# Editing an antibody Fv against a ribosomal L25p family protein

The target is a ribosomal L25p family protein from Actinomycetaceae, possibly a single domain of it: MADVIRLEATVRTDFGKGFARRSRMAGKVPAVVYGPNLAPVHVELPGHEVFMIVKNNRQATLSIAFDGKEQLAVIKDVQRHPVRRDILHVDLVAVEG

The starting antibody Fv: VH: EVQLVESGGGLVKPGGSLRLSCAASGFTLSSFAMNWVRQAPGKGLEWVGRINPKGLIPPTDYAAPVKGRFTISRDDSKNTLYLQMNSLKSEDTAVYYCTTVKGDLLTDKYSDYWGQGTLVTVSS VL: QSVLTQPPSVSGAPGQRVTISCTGSSSNIGRGFSVYWYQQLPGTAPKLIIYGKNNRPSGVPDRFSASKSGPSASLAITGLQAEDEADYYCQSAEIGDSLVLVFGTGTKVTVL

Modelled complex:
Amino acid sequence: MADVIRLEATVRTDFGKGFARRSRMAGKVPAVVYGPNLAPVHVELPGHEVFMIVKNNRQATLSIAFDGKEQLAVIKDVQRHPVRRDILHVDLVAVEG
Amino acid sequence: EVQLVESGGGLVKPGGSLRLSCAASGFTLSSFAMNWVRQAPGKGLEWVGRINPKGLIPPTDYAAPVKGRFTISRDDSKNTLYLQMNSLKSEDTAVYYCTTVKGDLLTDKYSDYWGQGTLVTVSS
Amino acid sequence: QSVLTQPPSVSGAPGQRVTISCTGSSSNIGRGFSVYWYQQLPGTAPKLIIYGKNNRPSGVPDRFSASKSGPSASLAITGLQAEDEADYYCQSAEIGDSLVLVFGTGTKVTVL
């Protein structure tokens, strides 16, 4: 339960409603990693792994791997479609081990 | 060169209002979280609130003692941060700083910037 | 509403090591949120001296270092110098209804 769950991520360079939808259709979930004093980094996460984390252990500490770096983060918010309930976006806040 | 300059402080009676400004140069305010931090005379630092980078929700966060009375906003065309203070109380007397820590997760480089502060005195 | 607890003062002779404790909780430092350390010289705005685990911004001497364990953090100043006489604040964050910053109560360092 206090274990760190590692997620492979890709830094996003394309934004907008259509791109985010296509990313989700490809099995990815858009996310942002930020801190109270940090510029946000926008990433795509593997959708199934995110679904399982949110379902089973939303309080887990995550290790977000992108561009040869790993950044620990915790889930702050999960944005869902109001009718379908699928995950549209995840807000992550950076932490340290 | 990054510079933050606060203005708008002064003497105000309890229950009054005051608007502080923080003019920024050398970077784009909307790309970073911007904080207001205050320090009562002879006391420690106290966080007042934050406006998040453009696109984050919620756009602002506040400390409990000021929530509902203070509003942080930003004018991107003027690269200026504002703190609207309403229903002022004597315990709001402090030097108010606008500040940011520009941290970059990709480069792991951090720099902080503070203005010199502007004094707000709430007194009868 | 949370606050990080620091000793009100510490003192040391030139060349000595002093440490400043910063005690938080499982919801801020203990959750893994970063601890920032600020130095405030008399009559000036604060200045960041430590971020991350133990990183220093450019221009901060390596005699400043920090560590954390569980809900607590510590700043160490080795080779204490007269210019180090200042107030020191730790700062972390926590998530409740919103993401808030939490400052320490502050520690005055006196060089004897």
């Amino acid at each position: 339960m206090a274990d760190v769950i590692r997620l492979e991520a890709t830094v996003r360079t394309d934004f907008g409603k259509g791109f985010a939808r296509r990313s989700r259709m490809a099995g990815k979930v858009p996310a942002v990693v930020y801190g109270p004093n940090l510029a946000p980094v926008h990433v795509e996460l593997p959708g199934h792994e995110v679904f399982m984390i949110v379902k089973n252990n939303r309080q887990a500490t995550l290790s977000i791997a992108f561009d040869g770096k790993e950044q620990l983060a915790v889930i702050k918010d999960v944005q869902r479609h109001p009718v379908r309930r699928d995950i549209l976006h995840v807000d992550l806040v950076a932490v340290e081990g | 060169e990054v510079q933050l300059v606060e203005s708008g402080g002064g003497l105000v009676k309890p229950g009054g209002s005051l608007r502080l400004s923080c003019a920024a140069s050398g970077f784009t305010l909307s790309s970073f979280a911007m904080n207001w931090v205050r320090q009562a005379p002879g006391k420690g630092l106290e966080w007042v609130g934050r406006i998040n980078p453009k696109g984050l929700i919620p756009p602002t966060d506040y400390a409990a003692p000021v929530k509902g009375r203070f509003t942080i906003s930003r004018d991107d065309s003027k690269n200026t941060l504002y703190l609207q203070m309403n229903s002022l109380k004597s315990e709001d007397t402090a030097v108010y700083y606008c500040t940011t820590v520009k941290g970059d997760l990709l480069t792991d480089k951090y720099s902080d910037y503070w203005g010199q502060g502007t004094l707000v005195t709430v007194s009868s | 509403q949370s606050v990080l607890t620091q000793p009100p003062s510490v003192s040391g002779a030139p060349g000595q090591r002093v440490t400043i404790s910063c005690t938080g909780s499982s919801s801020n430092i203990g959750r893994g949120f970063s601890v920032y350390w600020y130095q405030q010289l008399p009559g000036t705005a604060p200045k960041l001296i430590i971020y991350g685990k133990n990183n220093r911004p450019s221009g901060v001497p390596d005699r400043f270092s920090a560590s954390k364990s569980g809900p607590s953090a510590s700043l160490a100043i080795t080779g204490l110098q007269a210019e180090d006489e200042a107030d020191y604040y730790c700062q972390s964050a926590e998530i409740g209804d919103s993401l808030v910053l939490v400052f320490g109560t502050g520690t005055k360092v006196t060089v004897l």

Numbering runs sequentially along each chain and follows no antibody scheme. Every structure and outcome here reflects how a prediction model sees the interface, and none is a laboratory measurement.

The site centres on a target loop, Gly35 to Pro40, and the strands around it. Heavy-chain CDR-H3 pairs its backbone with target Asn37 and Ala39, while CDR-H2 rests against Val32, Tyr34 and Pro40. Light-chain CDR-L3 covers target Pro36 and Val93, and CDR-L1 reaches Val95 and Glu96 near the C-terminus.

Each design is made from the best one so far, called the reference, and compared with it. The starting Fv is the first reference.

## Design 1

The edit is light-chain arginine 31 to lysine, and predicted binding is far weaker. In the reference, this CDR-L1 arginine hydrogen-bonds to target Thr61 and the backbone of Gln59, and lies against Val74. Lysine keeps the charge but lacks the broad guanidinium group that can bridge several partners. That may matter, but the edited Fv cannot be placed reliably, so the cause is uncertain. The edit is dropped.

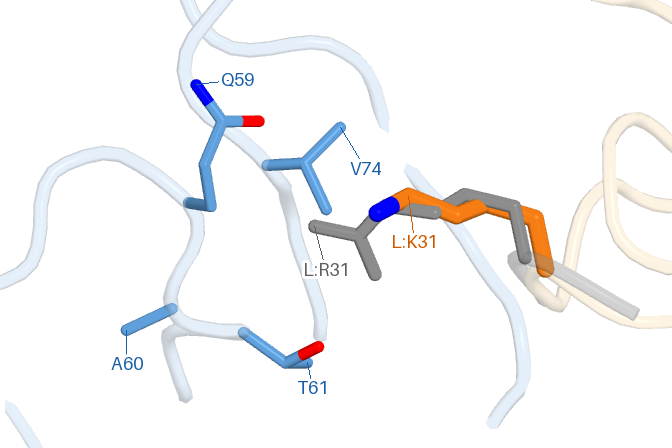
Light-chain arginine 31 to lysine, with the old side chain in gray, the new one in orange, and target Gln59, Ala60, Thr61 and Val74 in blue. In every panel, a dashed line is a polar contact in that particular model; some don't hold up in repeat predictions, and the text doesn't count them.

## Design 2

Three heavy-chain edits come together: arginine 50 to methionine, glycine 103 to alanine and leucine 106 to alanine. The design is inferior by the score and is set aside.

Beforehand, Arg50 in CDR-H2 grazes target Pro36. In CDR-H3, Gly103 pairs with the backbone of target Asn37 and Ala39, while Leu106 meets target Phe66 and makes a backbone hydrogen bond to Lys69. The new pose is too uncertain to read, and no single edit can be blamed.

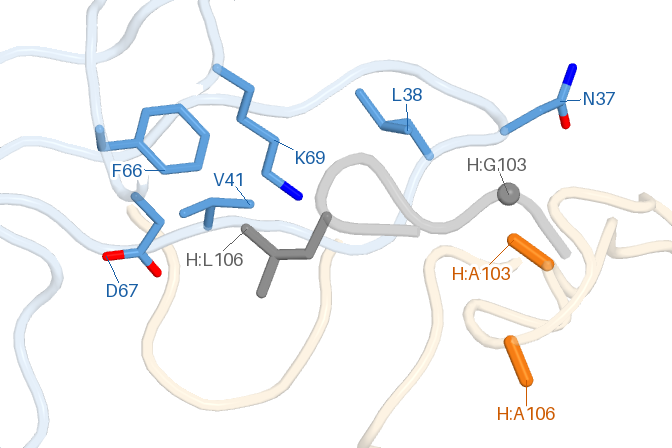
Heavy-chain glycine 103 to alanine and leucine 106 to alanine, near target Asn37, Leu38, Val41, Phe66 and Lys69.

## Design 3

Heavy-chain lysine 102 to serine and glycine 103 to leucine are combined with light-chain serine 98 to aspartate. Predicted binding is stronger, and this becomes the reference.

Where heavy-chain Lys102 only brushes target Asn37, serine hydrogen-bonds to the backbone of Ala39. Heavy-chain Leu103 keeps the backbone pairing and adds a side chain against target Leu38. Light-chain position 98, in CDR-L3, has no lasting contact in either form.

Elsewhere in the heavy chain, Val101 trades packing on target Asn37 for a backbone hydrogen bond, Leu106 reaches target Val11, and Asp108 forms a salt bridge with target Lys69. Heavy-chain Leu105 and Tyr110 let go of target Val33 and Leu38, respectively. A better hydrogen-bonded CDR-H3 plausibly explains the gain, though the edits are not tested separately.

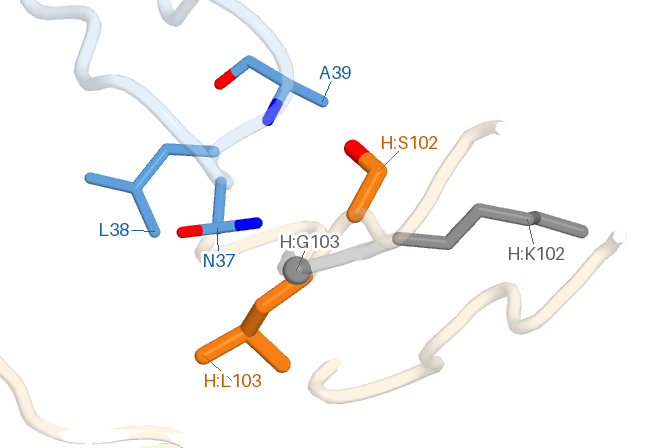
Heavy-chain glycine 103 to leucine and lysine 102 to serine, beside target Asn37, Leu38 and Ala39.

## Design 4

Changing heavy-chain valine 101 to tyrosine weakens predicted binding. The tyrosine lies against target Asn37, but the backbone hydrogen bond to that residue is gone. A bulky ring may shift this part of CDR-H3 out of bonding position. Valine stays.

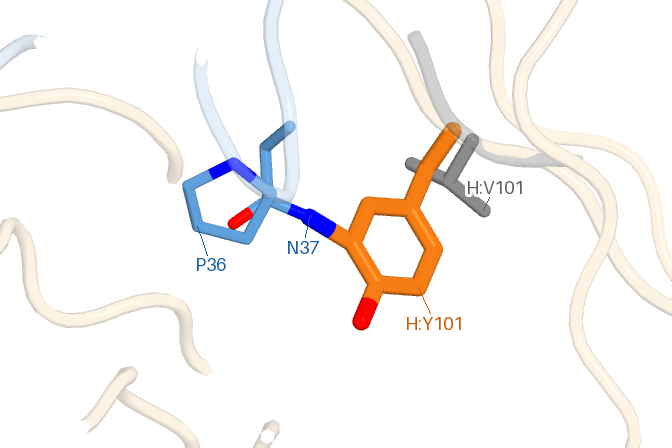
Heavy-chain valine 101 to tyrosine, with target Pro36 and Asn37.

## Design 5

This design pairs heavy-chain serine 102 to asparagine with light-chain serine 34 to histidine. By the score it is inferior, and neither edit is kept. The heavy-chain hydrogen bond to the backbone of target Ala39 gives way to packing on Asn37. In CDR-L1, the hydrogen bond to target Glu96 likewise becomes simple contact. Small hydroxyl groups may fit these spots better than longer polar groups, although either edit could account for the loss.

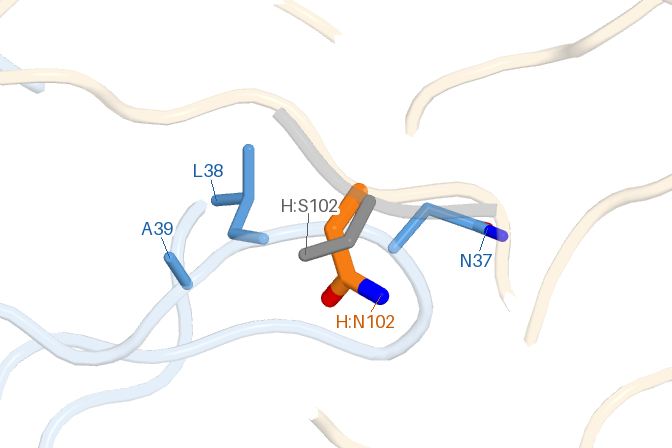
Heavy-chain serine 102 to asparagine, with target Asn37, Leu38 and Ala39.

## Design 6

With light-chain glycine 96 to valine, predicted binding is about the same. The CDR-L3 glycine only skims target Lys76, and valine finds no steady partner, so its added nonpolar surface seems to go unused. Design 3 remains the reference.

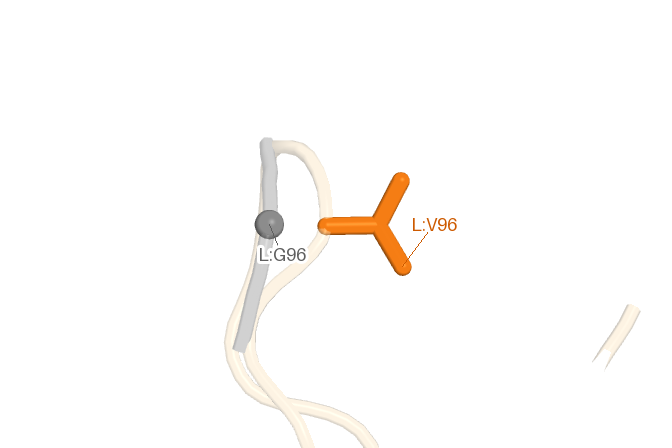
Light-chain glycine 96 to valine, with no target residue near enough to draw.

## Design 7

The light chain takes two edits, tyrosine 36 to leucine and leucine 101 to isoleucine. The result is superior by the score and becomes the reference.

Position 36 in CDR-L1 still rests on target Asn37, and position 101 in CDR-L3 on target Pro36. Farther off, heavy-chain Leu56 gains contact with target Pro40. The new shapes may seat the target loop better, but such similar contacts neither explain the gain nor assign it to one edit.

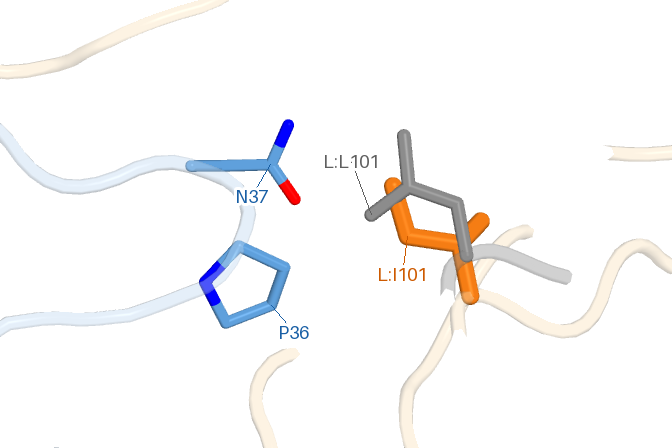
Light-chain leucine 101 to isoleucine, beside target Pro36 and Asn37.

## Design 8

Heavy-chain leucine 56 to valine comes with heavy-chain valine 101 to tyrosine. Predicted binding is much weaker, so both are discarded.

In CDR-H2, leucine spans target Val32, Tyr34 and Pro40, whereas the shorter valine reaches only Tyr34. The tyrosine again replaces a backbone hydrogen bond to target Asn37 with packing. Light-chain Gln91 also loses its hydrogen bond to Asn37, and light-chain Leu99 leaves target Gly35. New hydrogen bonds from light-chain Arg31 to target Thr61 and from light-chain Ser34 to Asn37 evidently do not compensate. This design alone cannot divide the loss between its edits.

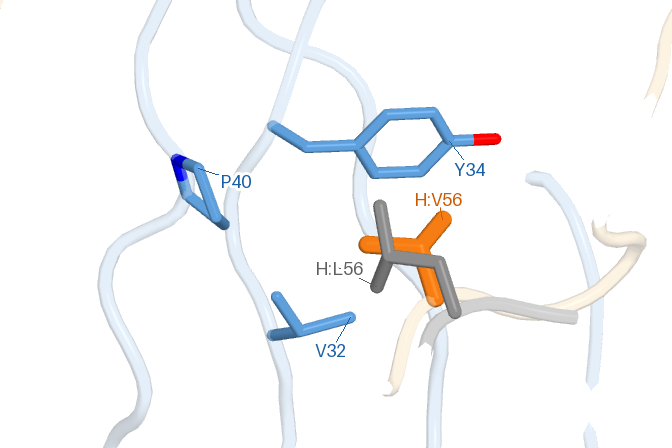
Heavy-chain leucine 56 to valine, with target Val32, Tyr34 and Pro40.

## Design 9

Light-chain arginine 31 to alanine leaves predicted binding essentially unchanged. In the current reference, the arginine only grazes target Gln59, Val74 and Val95, and alanine keeps a faint touch on Val95. The contrast with design 1 may reflect the background: the starting hydrogen bonds are already absent here, leaving little to lose. The edit is not carried forward.

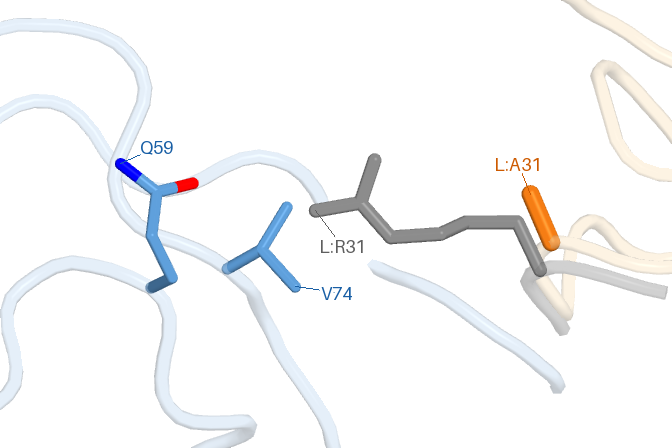
Light-chain arginine 31 to alanine, near target Gln59 and Val74.

## Design 10

Heavy-chain valine 101 to tyrosine is now made alone on design 7. It is far inferior by the score and is rejected. The ring contacts target Asn37, which loses its hydrogen bonds to both the backbone at this position and light-chain Gln91. Light-chain Leu99 again parts from target Gly35, while light-chain Arg31 regains target Gln59 and Val74.

Tyrosine is thus enough to cause a large loss like that of design 8, probably by disturbing the bonds around Asn37. The cost of shortening heavy-chain Leu56 stays unknown.

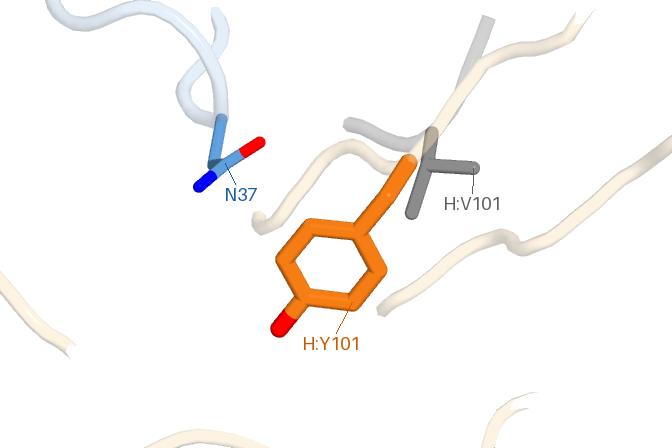
Heavy-chain valine 101 to tyrosine, beside target Asn37.

## Design 11

Light-chain leucine 99 to phenylalanine comes out about level by the score. Both side chains cover target Tyr34, Gly35, Pro36 and Val93. This largely nonpolar patch appears to accept an aliphatic or an aromatic partner equally well. The reference keeps leucine.

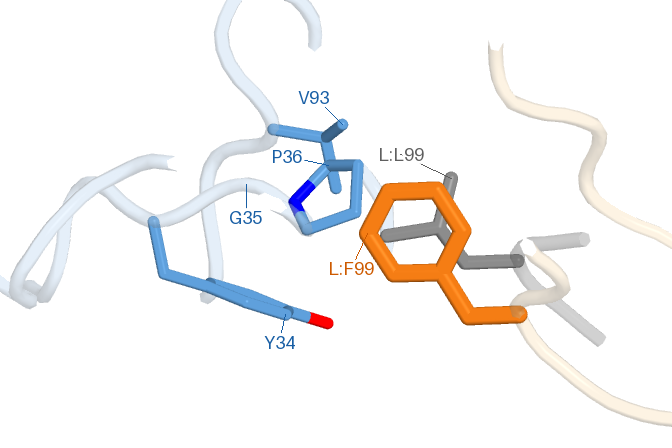
Light-chain leucine 99 to phenylalanine, with target Tyr34, Gly35, Pro36 and Val93.

## Design 12

After heavy-chain serine 111 to tyrosine, predicted binding hardly moves. Neither residue holds a contact with the target, which suggests that even within CDR-H3 a larger side chain adds little without a surface to meet. Serine is retained.

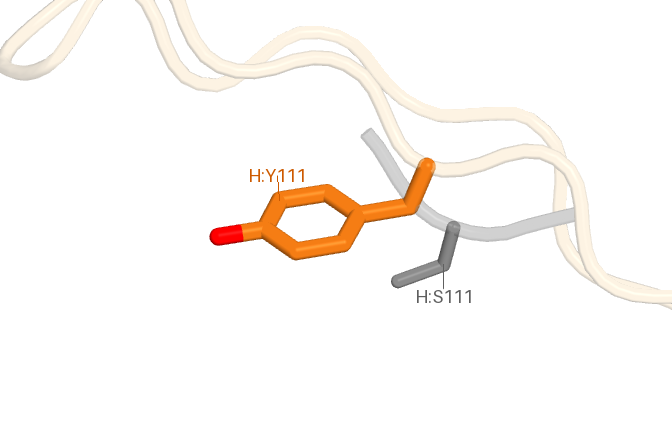
Heavy-chain serine 111 to tyrosine, with no target residue within drawing range.

## Design 13

The edit is heavy-chain leucine 106 to glutamine, and the design is comparable by the score. Leucine sits on a hydrophobic cluster of target Val11, Val41 and Phe66. Glutamine makes only glancing contact with those three and with Asp67 and Lys69. The contacts do not explain why the looser packing is tolerated. The reference is unchanged.

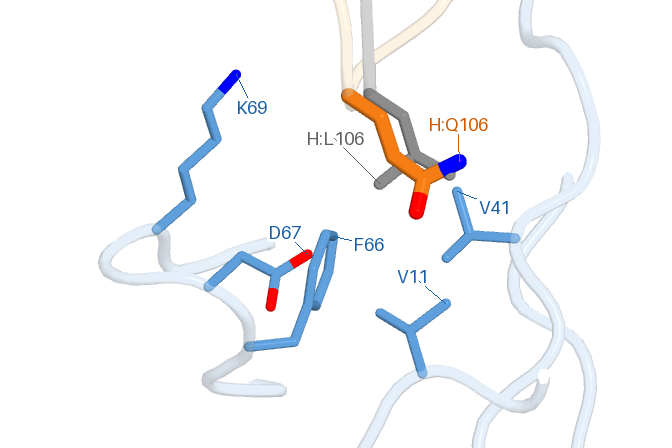
Heavy-chain leucine 106 to glutamine, among target Val11, Val41, Phe66, Asp67 and Lys69.

## Design 14

Heavy-chain leucine 105 to isoleucine gives similar predicted binding. Either isomer lies against target Leu38, Val41, Phe66 and Gln71 and makes a backbone hydrogen bond to Lys69. The position of the branch seems unimportant here, and design 7 stays the reference.

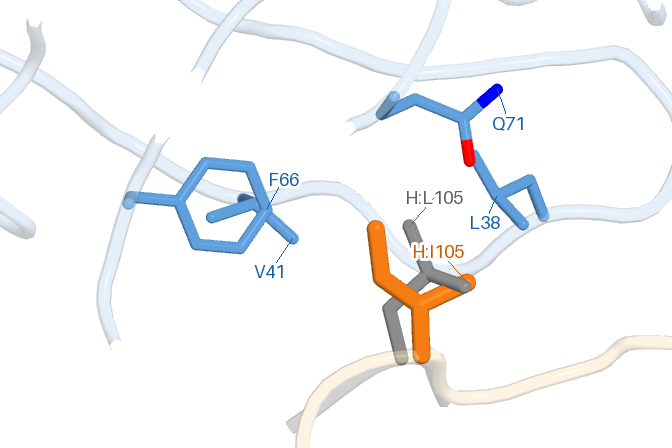
Heavy-chain leucine 105 to isoleucine, with target Leu38, Val41, Phe66 and Gln71.

## Design 15

With light-chain phenylalanine 33 to leucine, predicted binding is stronger, giving a new reference. The CDR-L1 ring presses on target Val93 and Val95, whereas leucine only brushes these and Ala94. Light-chain Ser34 also stops packing against target Glu96. Reduced contact does not explain a gain, though the smaller side chain might let the loop settle with less strain.

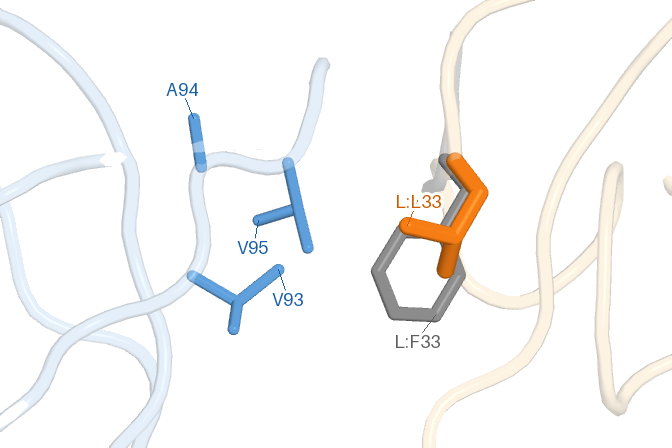
Light-chain phenylalanine 33 to leucine, beside target Val93, Ala94 and Val95.

## Design 16

Heavy-chain proline 58 to lysine proves superior by the score and is carried into the reference. Proline has no stable target contact, and lysine ends up near target Lys76, a pairing of like charges that would normally be unfavorable.

The benefit more likely comes through its CDR-H2 neighbours. Heavy-chain Ile57 gains target Asp77 and Val78, and heavy-chain Leu56 exchanges target Pro40 for Asp91. Removing proline's backbone constraint may let the loop lie against these strands. The gain comes despite the loss of the salt bridge between heavy-chain Asp108 and target Lys69.

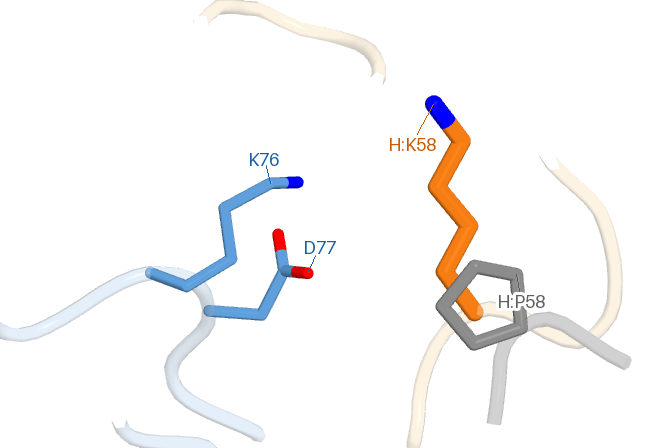
Heavy-chain proline 58 to lysine, near target Lys76 and Asp77.

## Design 17

Changing heavy-chain lysine 58 to arginine makes no clear difference to predicted binding. Arginine stays close to the positive charge of target Lys76 and adds contact with Asp77. The tie fits the idea that losing proline matters more than the exact replacement, although only basic replacements are tested. Lysine stays.

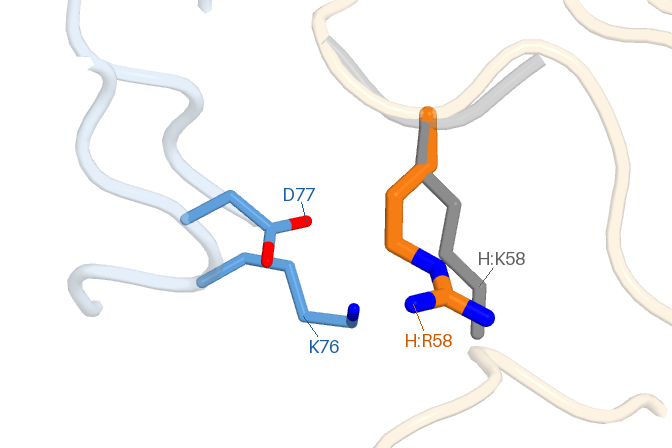
Heavy-chain lysine 58 to arginine, near target Lys76 and Asp77.

## Design 18

With heavy-chain arginine 50 to leucine, predicted binding is weaker, and the edit is dropped. Arginine's light touch on target Pro36 disappears, while heavy-chain Asp108 recovers its salt bridge with target Lys69. These changes do not readily explain the loss, and the arginine may instead support the antibody's own loops. Design 2 also replaces it and fares worse, though alongside other edits.

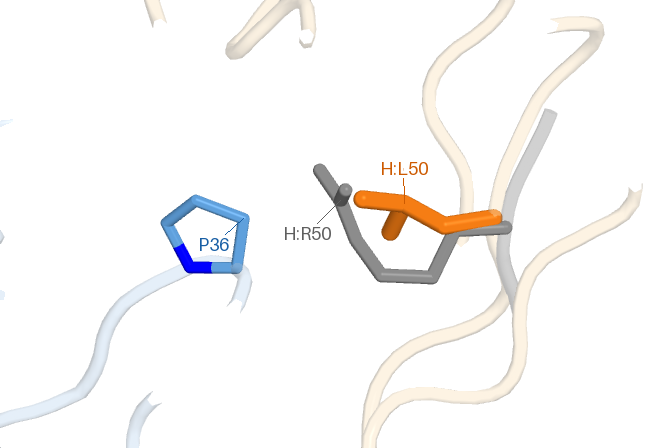
Heavy-chain arginine 50 to leucine, with target Pro36.

## The best design

Design 16 is the best overall: VH: EVQLVESGGGLVKPGGSLRLSCAASGFTLSSFAMNWVRQAPGKGLEWVGRINPKGLIKPTDYAAPVKGRFTISRDDSKNTLYLQMNSLKSEDTAVYYCTTVSLDLLTDKYSDYWGQGTLVTVSS VL: QSVLTQPPSVSGAPGQRVTISCTGSSSNIGRGLSVLWYQQLPGTAPKLIIYGKNNRPSGVPDRFSASKSGPSASLAITGLQAEDEADYYCQSAEIGDDLVIVFGTGTKVTVL

Its heavy chain carries proline 58 to lysine, lysine 102 to serine and glycine 103 to leucine. Its light chain carries phenylalanine 33 to leucine, tyrosine 36 to leucine, serine 98 to aspartate and leucine 101 to isoleucine. Predicted binding is far stronger than at the start, and the interface is modelled with confidence.

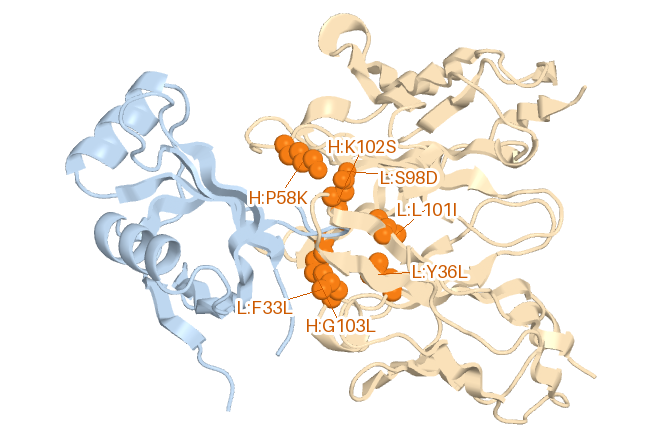
The whole final complex, with the target in pale blue, the binder in pale orange and side chains that differ from the start as orange spheres.

## What this target wants from a binder

The predictions favor a hydrogen-bonded grip on the target loop around Asn37 and Ala39. The backbones of heavy-chain Val101 and Leu103 supply it, together with light-chain Gln91. The preferred CDR-H3 has a compact valine at 101, followed by serine and leucine, a pair that arrives within one combined design.

Around that grip, they favor medium-sized hydrophobic side chains. Light-chain Leu36, Leu99 and Ile101 enclose target Tyr34 to Asn37, and light-chain Ile95 covers target Lys76 and Val93. Heavy-chain Leu105 and Leu106 cover the patch around target Val41, while heavy-chain Leu56 and Ile57 lie on the strands near target Asp91. Phenylalanine at light-chain 99, isoleucine at heavy-chain 105 and even glutamine at heavy-chain 106 are tolerated without benefit.

At the edges, target Glu96 is held by the light chain through the Gly32 backbone, a hydrogen bond from Ser34 and a salt bridge from framework Lys68. The predictions prefer leucine to phenylalanine at light-chain 33, and lysine or arginine to proline at heavy-chain 58.

They disfavor tyrosine at heavy-chain 101, replacing heavy-chain Arg50 with leucine, and enlarging heavy-chain Ser102 and light-chain Ser34 together. Light-chain Arg31 appears sensitive to replacement while it is hydrogen-bonded to the target, and dispensable once it is not. Extra bulk at positions that do not reach the target brings no predicted gain.